# Shaping a nanobody interface on a Bacillaceae dienelactone hydrolase

The surface covered by the nanobody on this Bacillaceae dienelactone hydrolase consisted of a β-strand, the long loop that follows it, and two flanking helices. One helix presented lysines, the other aliphatic side chains, and between them lay backbone groups available for hydrogen bonding. The effects of all mutations, like the structures, came from computational assessment of the interface and were not measured in the laboratory.

Target sequence: MNNCEVQNTTILVIHEIYGINNHIKDICNNLKESGFTVICPNLLGKTENFCYEDENKAYRHFVDMIGFEFAADQIITLAKELRSSSSNFYILGFSIGATIAWLCSKYNRLFDGVIGFYGSRIRDYLEVIPQCETLLFFPMKEKSFDPDIIINKLNTKNMTQIIQVEGVHGFTDQSTPYYDQASSEYCYQEMFDFILKQNHKKRNKRKLNNQS

Starting nanobody: QVQLVESGGGSVQAGGSLRLSCAASGSVSSIADVGWFRQAPGKEREGVAALDKFLGSTYYANSVKGRFTVSLDNAKNTVYLQMNSLKPEDTALYYCAATTVSPGDALRPSEYEYWGQGTQVTVSA

Computed backbone of the complex, before any changes:
């Protein structure tokens, strides 16, 4: 990857209901190997890492003890502290983390881009109007809802790009039978292209301001 | 990326107190967690105390609970370990460590990316 375009780029990673497990650690390590600065806060606290078979318990814990809006407010506070030290600043979320990232997109001049993977609960926050470029990945099938319904509504929003791929919720997680290698690799390439494009636009804007 | 420098070690008699300092420099805004670890001769490195900057939570090994306190001075980018009621068993080389990806186990050394050189604490009977 292009070191110049990745240098001084920070990615704030927001984990799934299970906490910072091997899936999230692998994502963070891969991003660091690509040259990004990566920050991943633990939203769950102390010893609250859940196994995959505890999905319902993990989800109830998040909803009852934390909540999407409270988590988003905490993340915004952190992001304001991080913003001043980063030339390029992105938030990347998975599942509940994607919904949190979506909620964060409404804040002006905070992120250069918002990226979300299979944020199924974005459907509960369709009133959000993104204030930065936003890239959302959805699988073709979800257990609890038809993705086409929310995609149709999301496609009407400015600054919002939707990419739909083969697979189901969790298609990026190599630790599960839901992993889809082709879809996962395609989405990560689209994400890298998105970041490089936004970094290039920002760099060109700075050149124009300096010349005037 | 992150540089950590410990200070404040030394010799003290049992029952005494010491305060260790860990000054962080470089990409300090990216630090998610800071931990204190120790290693006595012939033993494995073990977690002593840790601080989660995002949640503000602190974590302590059972052997130091009630005696040691970890704290953060954001203005100085410095983490402290206040060690009270010191025992000869606390004699060790003490390390400061930091990571940008918050650990699931705050006291596990393998979860930390950046390490200081260590400062010696010696507690005599």

Residues were numbered sequentially along each chain, without an antibody numbering scheme. In the starting model, Thr100 and Ser102 of the nanobody's CDR3 formed main-chain hydrogen bonds with target Cys40, while Glu111 and Glu113 paired with target Lys25 and Lys32. Phe54 of CDR2 lay between the target's loop and its aliphatic helix. Each design was made from the best one so far, called the working design.

## Contacts around the central strand and loop

Ser29Ala/Tyr59Arg/Ser102Arg, with one mutation in each CDR, was predicted to be severely damaging. In the starting nanobody, Ser29 had only grazed target Leu82 and Ser85, Tyr59 had rested against target Lys46, and Ser102 had fitted closely against target Pro41 and Asn42. No reliable binding arrangement emerged for the variant. An arginine at 102 may have crowded the backbone pairing with target Cys40, but its effect could not be separated from the others.

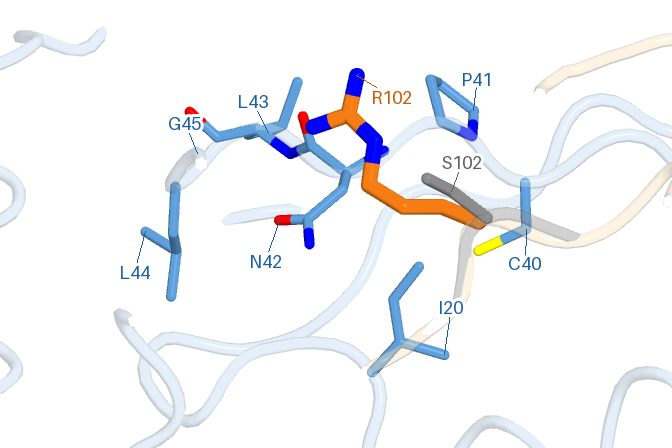
Ser102Arg is overlaid on the earlier pose near target Cys40, Pro41 and Asn42, with the old side chain in gray, the new one in orange and target residues in blue. Only one of the repeated predictions is pictured each time, with dashes for its possible hydrogen bonds; the text follows the consensus of the predictions, so the two can differ.

With Tyr59Glu alone, predicted affinity fell steeply. This CDR2 position exchanged its packing against target Lys46 for a hydrogen bond to Thr47, and formed no salt bridge with the lysine. New contacts from binder Leu55 to target Gly45 and from binder Ser102 to the backbone of target Asn42 did not compensate. A broad aromatic ring probably suited the lysine's hydrocarbon stem better than a carboxylate, which is costly to strip of water.

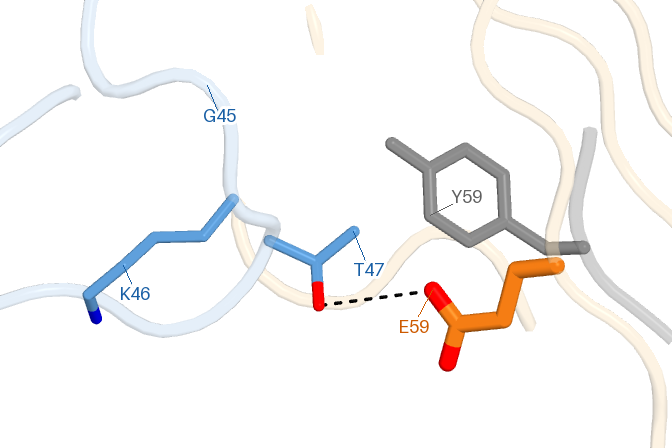
Tyr59Glu is shown beside target Gly45, Lys46 and Thr47.

Ser30Lys/Tyr59Ile/Glu111Val greatly underperformed the starting nanobody in silico. It placed a long cation where Ser30 of CDR1 had touched target Ile39, removed the ring beside target Lys46, and deleted the CDR3 charge that had paired with target Lys25. Any of these could have been costly, and the modelled complex was too uncertain to distinguish among them.

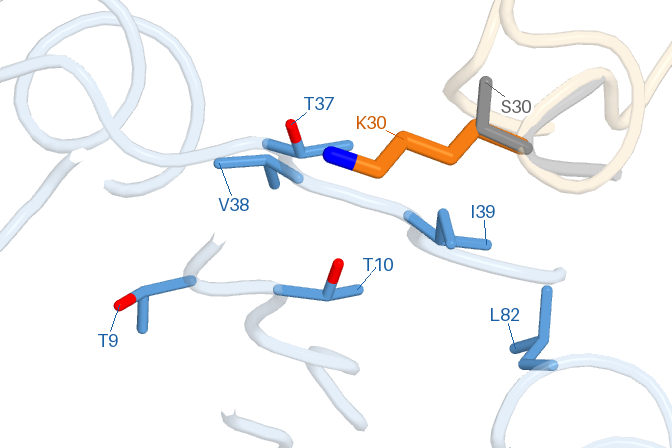
Ser30Lys is superimposed on the earlier pose, near target Thr10, Thr37, Ile39 and Leu82.

Ser30Glu/Pro103Ser/Glu111Trp was expected to reduce affinity sharply. Again a charge was introduced next to target Ile39 and the partner of target Lys25 was removed. Pro103 had scarcely reached target Asn42, although its ring may have stiffened CDR3. The variant could not be placed on the target with confidence, so these explanations remained tentative, and the starting sequence stayed the working design.

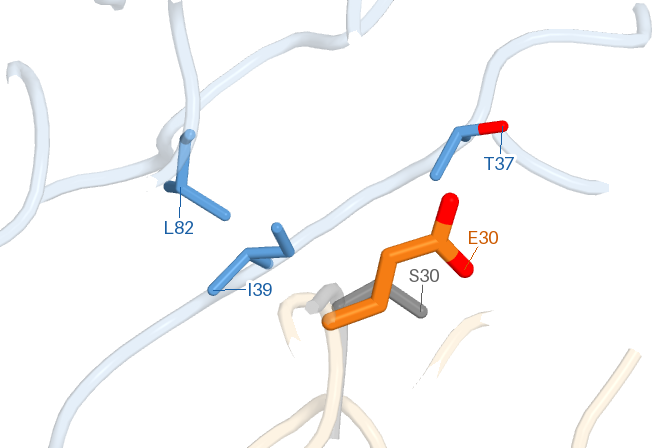
Ser30Glu is shown with target Thr37, Ile39 and Leu82.

## CDR2 and CDR3 along the target's loops

Gly104Thr raised predicted affinity and was carried forward. The glycine, in CDR3, had made only glancing contact with target Lys46 and Asn49, whereas threonine hydrogen-bonded to target Lys25 and the backbone of Ile20. A side chain here apparently reached surface that glycine could not, and may also have restrained the loop.

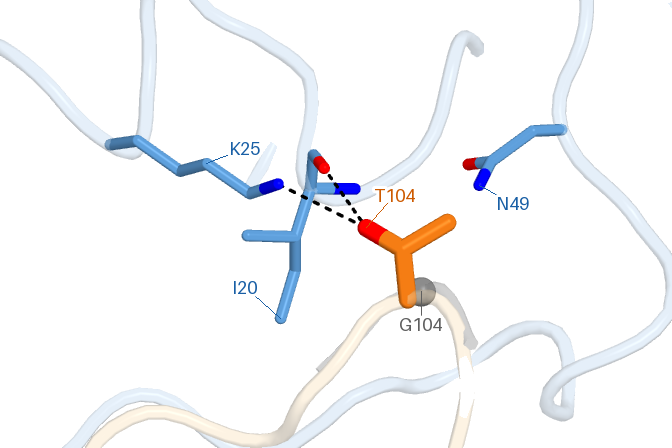
Gly104Thr is shown among target Ile20, Lys25 and Asn49.

Leu55Tyr, in CDR2, was predicted to be advantageous and joined Thr104 in the working design. Leucine had sat loosely near target Asn42, Leu43, Gly45 and Gln74. Tyrosine both packed against Leu43 and hydrogen-bonded to its backbone, a combination well suited to a ring bearing a hydroxyl. This seemed to outweigh the loss of binder Ser30's contact with target Ile39 and of Thr104's hydrogen bond to target Ile20.

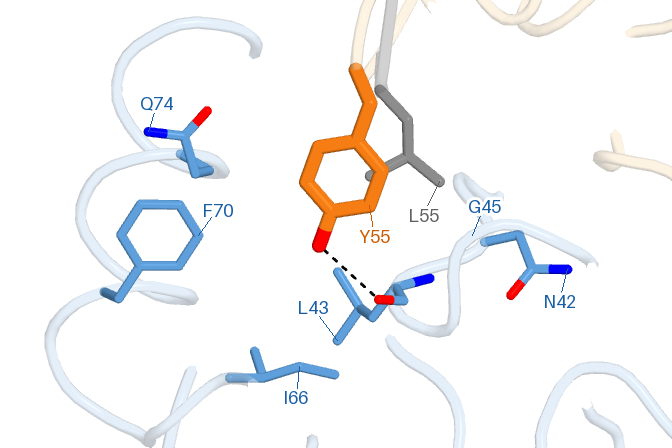
Leu55Tyr is shown with target Asn42, Leu43, Gly45 and Gln74.

Ala32Tyr/Pro103Gln/Ala106Pro caused a large fall in predicted affinity. In the working design, Ala32 of CDR1 had lain just within reach of target Ile39 and Cys40, while Pro103 and Ala106 of CDR3 both leaned on target Lys46. The variant gave no dependable model of the complex. Tyrosine may have been too large at 32, or moving a proline may have reshaped CDR3.

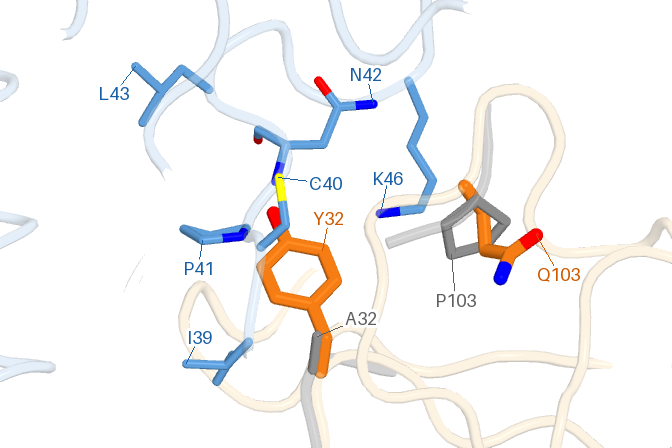
Ala32Tyr and Pro103Gln are laid onto the earlier pose beside target Ile39, Cys40, Asn42 and Lys46.

The reversion Thr104Gly underperformed in silico, so threonine was retained. By this stage Thr104 packed against target Ile20 and Asn49, whereas glycine merely skimmed target residues 47 to 49. Target Lys46 also lost its salt bridges to binder Asp33 and Asp52 and its contact with Tyr59, which shifted to target Thr47. The side chain at 104 thus appeared to help seat the neighbouring interface.

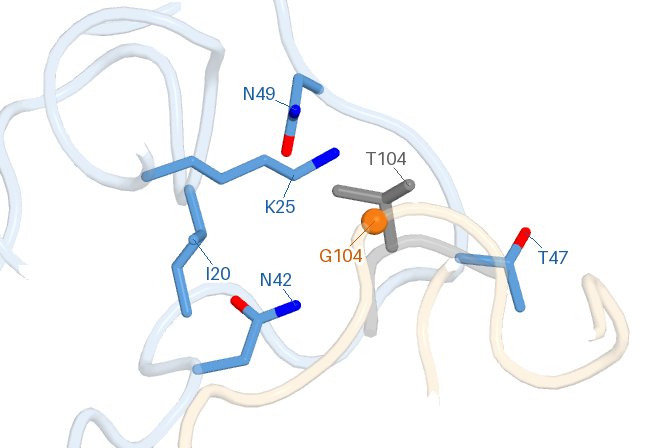
Thr104Gly is shown near target Ile20, Thr47 and Asn49.

Phe54Ser was predicted to be highly damaging. The phenylalanine had occupied a largely hydrophobic patch formed by target Pro41, Leu43, Gln74, Ile75 and Leu78, of which serine reached only Leu78. Binder Tyr55 also lost its hydrogen bond to target Leu43. New contacts from Tyr55 to target Gln74 and from Pro103 to target Asn42 were presumably poor substitutes for a buried aromatic ring.

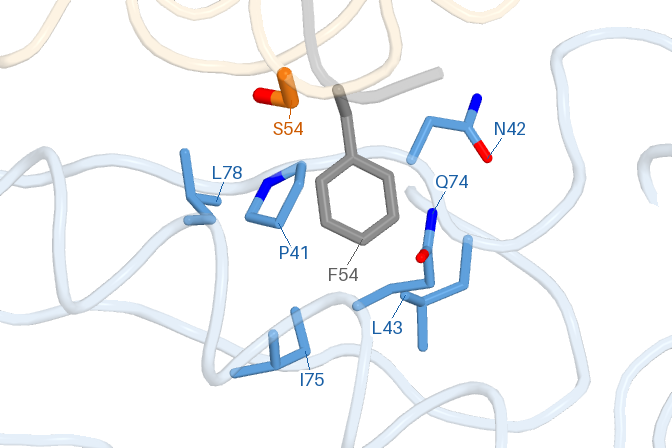
Phe54Ser is shown against target Pro41, Leu43, Gln74, Ile75 and Leu78.

Asp52Asn was expected to reduce affinity. The CDR2 aspartate had formed a salt bridge with target Lys46, while the similarly sized but neutral asparagine only brushed target Asn42. The lysine also lost its contacts with binder Asp33, Tyr59 and Ser102, and added packing on target Ile39, Thr47 and Glu81 did not offset this. The negative charge probably held the lysine where several binder residues could engage it.

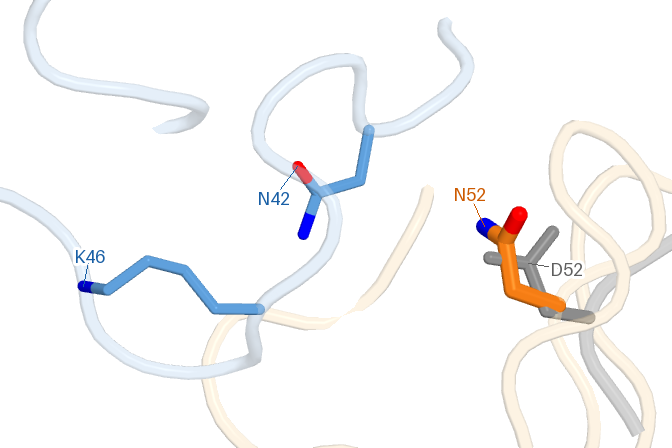
Asp52Asn is shown beside target Asn42 and Lys46.

## The strand and its flanking helices

Ser30Phe/Ala32Leu/Val101Ile outperformed the working design in silico and replaced it. Ser30 and Ala32 had hardly engaged the target. Phe30 now spanned target Thr10, Thr37 and Ile39 in the strands and Leu82 and Ser85 in the helix, and Leu32 settled against target Ile39, Cys40, Pro41 and Leu78. In CDR3, Ile101 kept valine's contacts with target Cys28 and Cys40 and added Lys32. The backbone of binder Pro103 gained a hydrogen bond to target Asn42, while Ser102 lost one to target Lys46. Fuller hydrophobic packing was the likely benefit, although no single mutation could be credited.

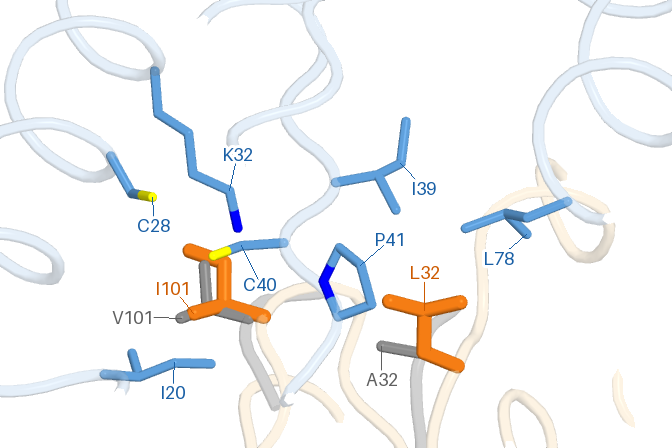
Val101Ile and Ala32Leu are shown with target Cys28, Lys32, Ile39, Cys40, Pro41 and Leu78.

Predicted affinity fell with Phe30Ser/Thr104Ser/Arg108Asp. Of the phenylalanine's contacts, serine kept only target Ile39. Ser104 hydrogen-bonded to target Asn49 in place of threonine's packing, and neither residue at CDR3 position 108 touched the target consistently. Binder Tyr55 gained hydrogen bonds to the target backbone but stopped packing against Leu43. The result fitted a loss of nonpolar contact, though it did not isolate Phe30.

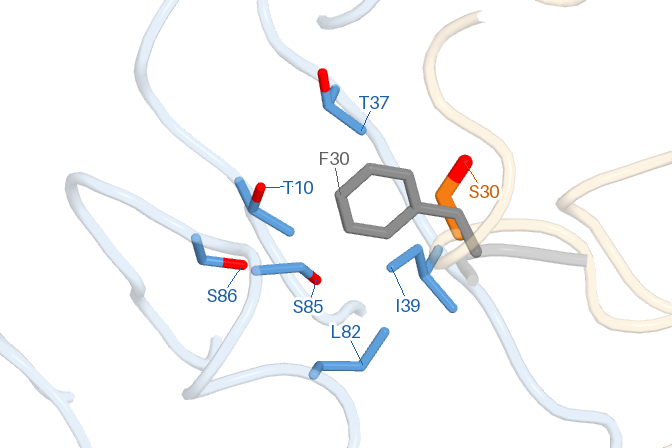
Phe30Ser is shown with target Thr10, Thr37, Ile39, Leu82 and Ser85.

## The CDR3 edge near target Ile20 and Lys25

Glu111Asp was predicted to be tolerated, with no clear gain, and was not adopted. The shorter aspartate preserved the salt bridge to target Lys25. Binder Thr104 regained its hydrogen bond to the backbone of target Ile20, while binder Arg108 came near the like charge of Lys25. Charge seemed to matter more at 111 than exact length.

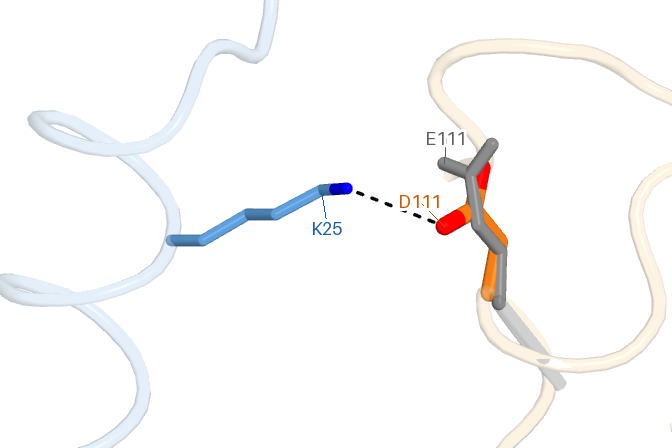
Glu111Asp is shown opposite target Lys25.

Tyr55Ser/Thr104Tyr/Asp105His left predicted affinity about level, and the working design was kept. Ser55 gave up the tyrosine's contacts with target Leu43 and Gly45, whereas Tyr104 maintained packing against target Ile20 and Asn49 and added a hydrogen bond to the backbone of Phe50. Position 105 had no persistent contact before or after. A gain in CDR3 may have balanced a loss in CDR2, but the individual effects could also have been small.

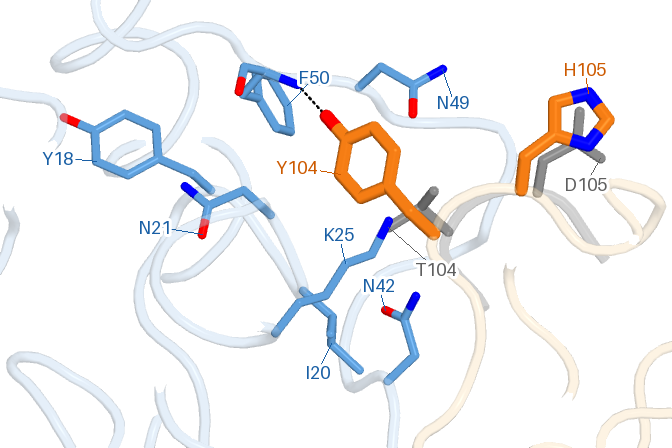
Thr104Tyr and Asp105His are shown near target Ile20, Asn49 and Phe50.

Thr104Val performed about as well as the working design in silico and did not displace it. Valine, similar in shape to threonine but lacking the hydroxyl, packed against the same target residues, Ile20 and Asn49. This suggested that threonine's advantage over glycine lay more in filling space or restraining the loop than in its hydrogen bonds.

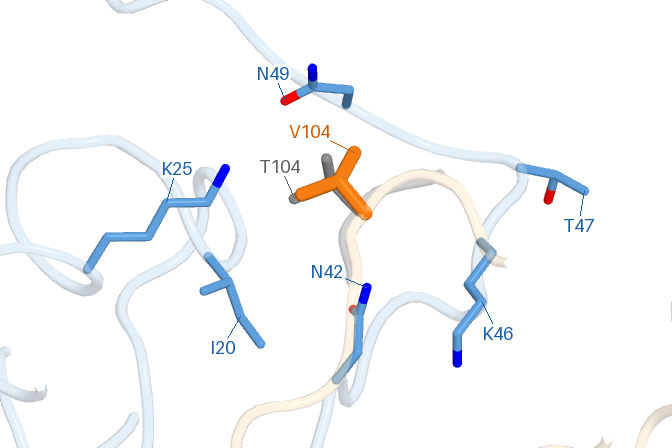
Thr104Val is shown among target Ile20, Lys25 and Asn49.

## The interface as a whole

The best design carried Ser30Phe/Ala32Leu/Leu55Tyr/Val101Ile/Gly104Thr. Its interface was modelled with confidence, and its predicted affinity was far above that of the starting nanobody.

Final nanobody: QVQLVESGGGSVQAGGSLRLSCAASGSVSFILDVGWFRQAPGKEREGVAALDKFYGSTYYANSVKGRFTVSLDNAKNTVYLQMNSLKPEDTALYYCAATTISPTDALRPSEYEYWGQGTQVTVSA

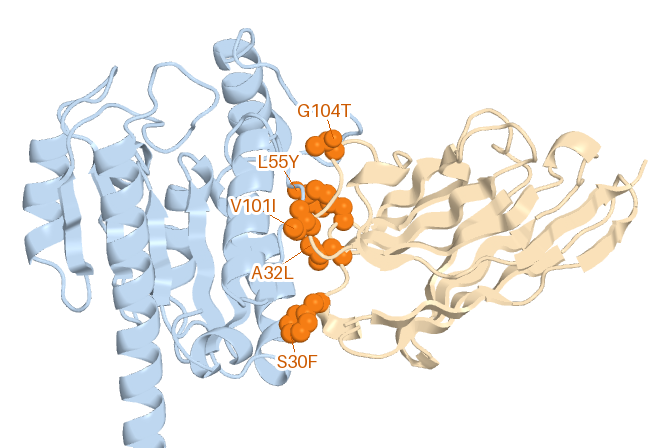
The final complex is shown with the target in pale blue, the nanobody in pale orange and the side chains that differ from the start as orange spheres.

The predictions favored a binder that paired the backbone of Thr100 and Ser102 with target Cys40 and surrounded this pairing with hydrophobic packing. Phe54 was the clearest anchor, and Phe30, Leu32 and Ile101 helped as a group. Along the target's loops, tyrosine was preferred to leucine at 55 and to glutamate at 59, and position 104 was well served by a side chain able to pack, such as threonine or valine. Acidic residues faced the target's lysines: Asp52 by Lys46, glutamate or aspartate at 111 by Lys25, and the unvaried Glu113 by Lys32.

The predictions argued directly against serine at 54, glutamate at 59, asparagine at 52 and glycine at 104. They also cautioned against a charge at 30, tyrosine at 32, arginine at 102, a hydrophobic residue at 111 and altered prolines in CDR3, although these were examined only alongside other mutations.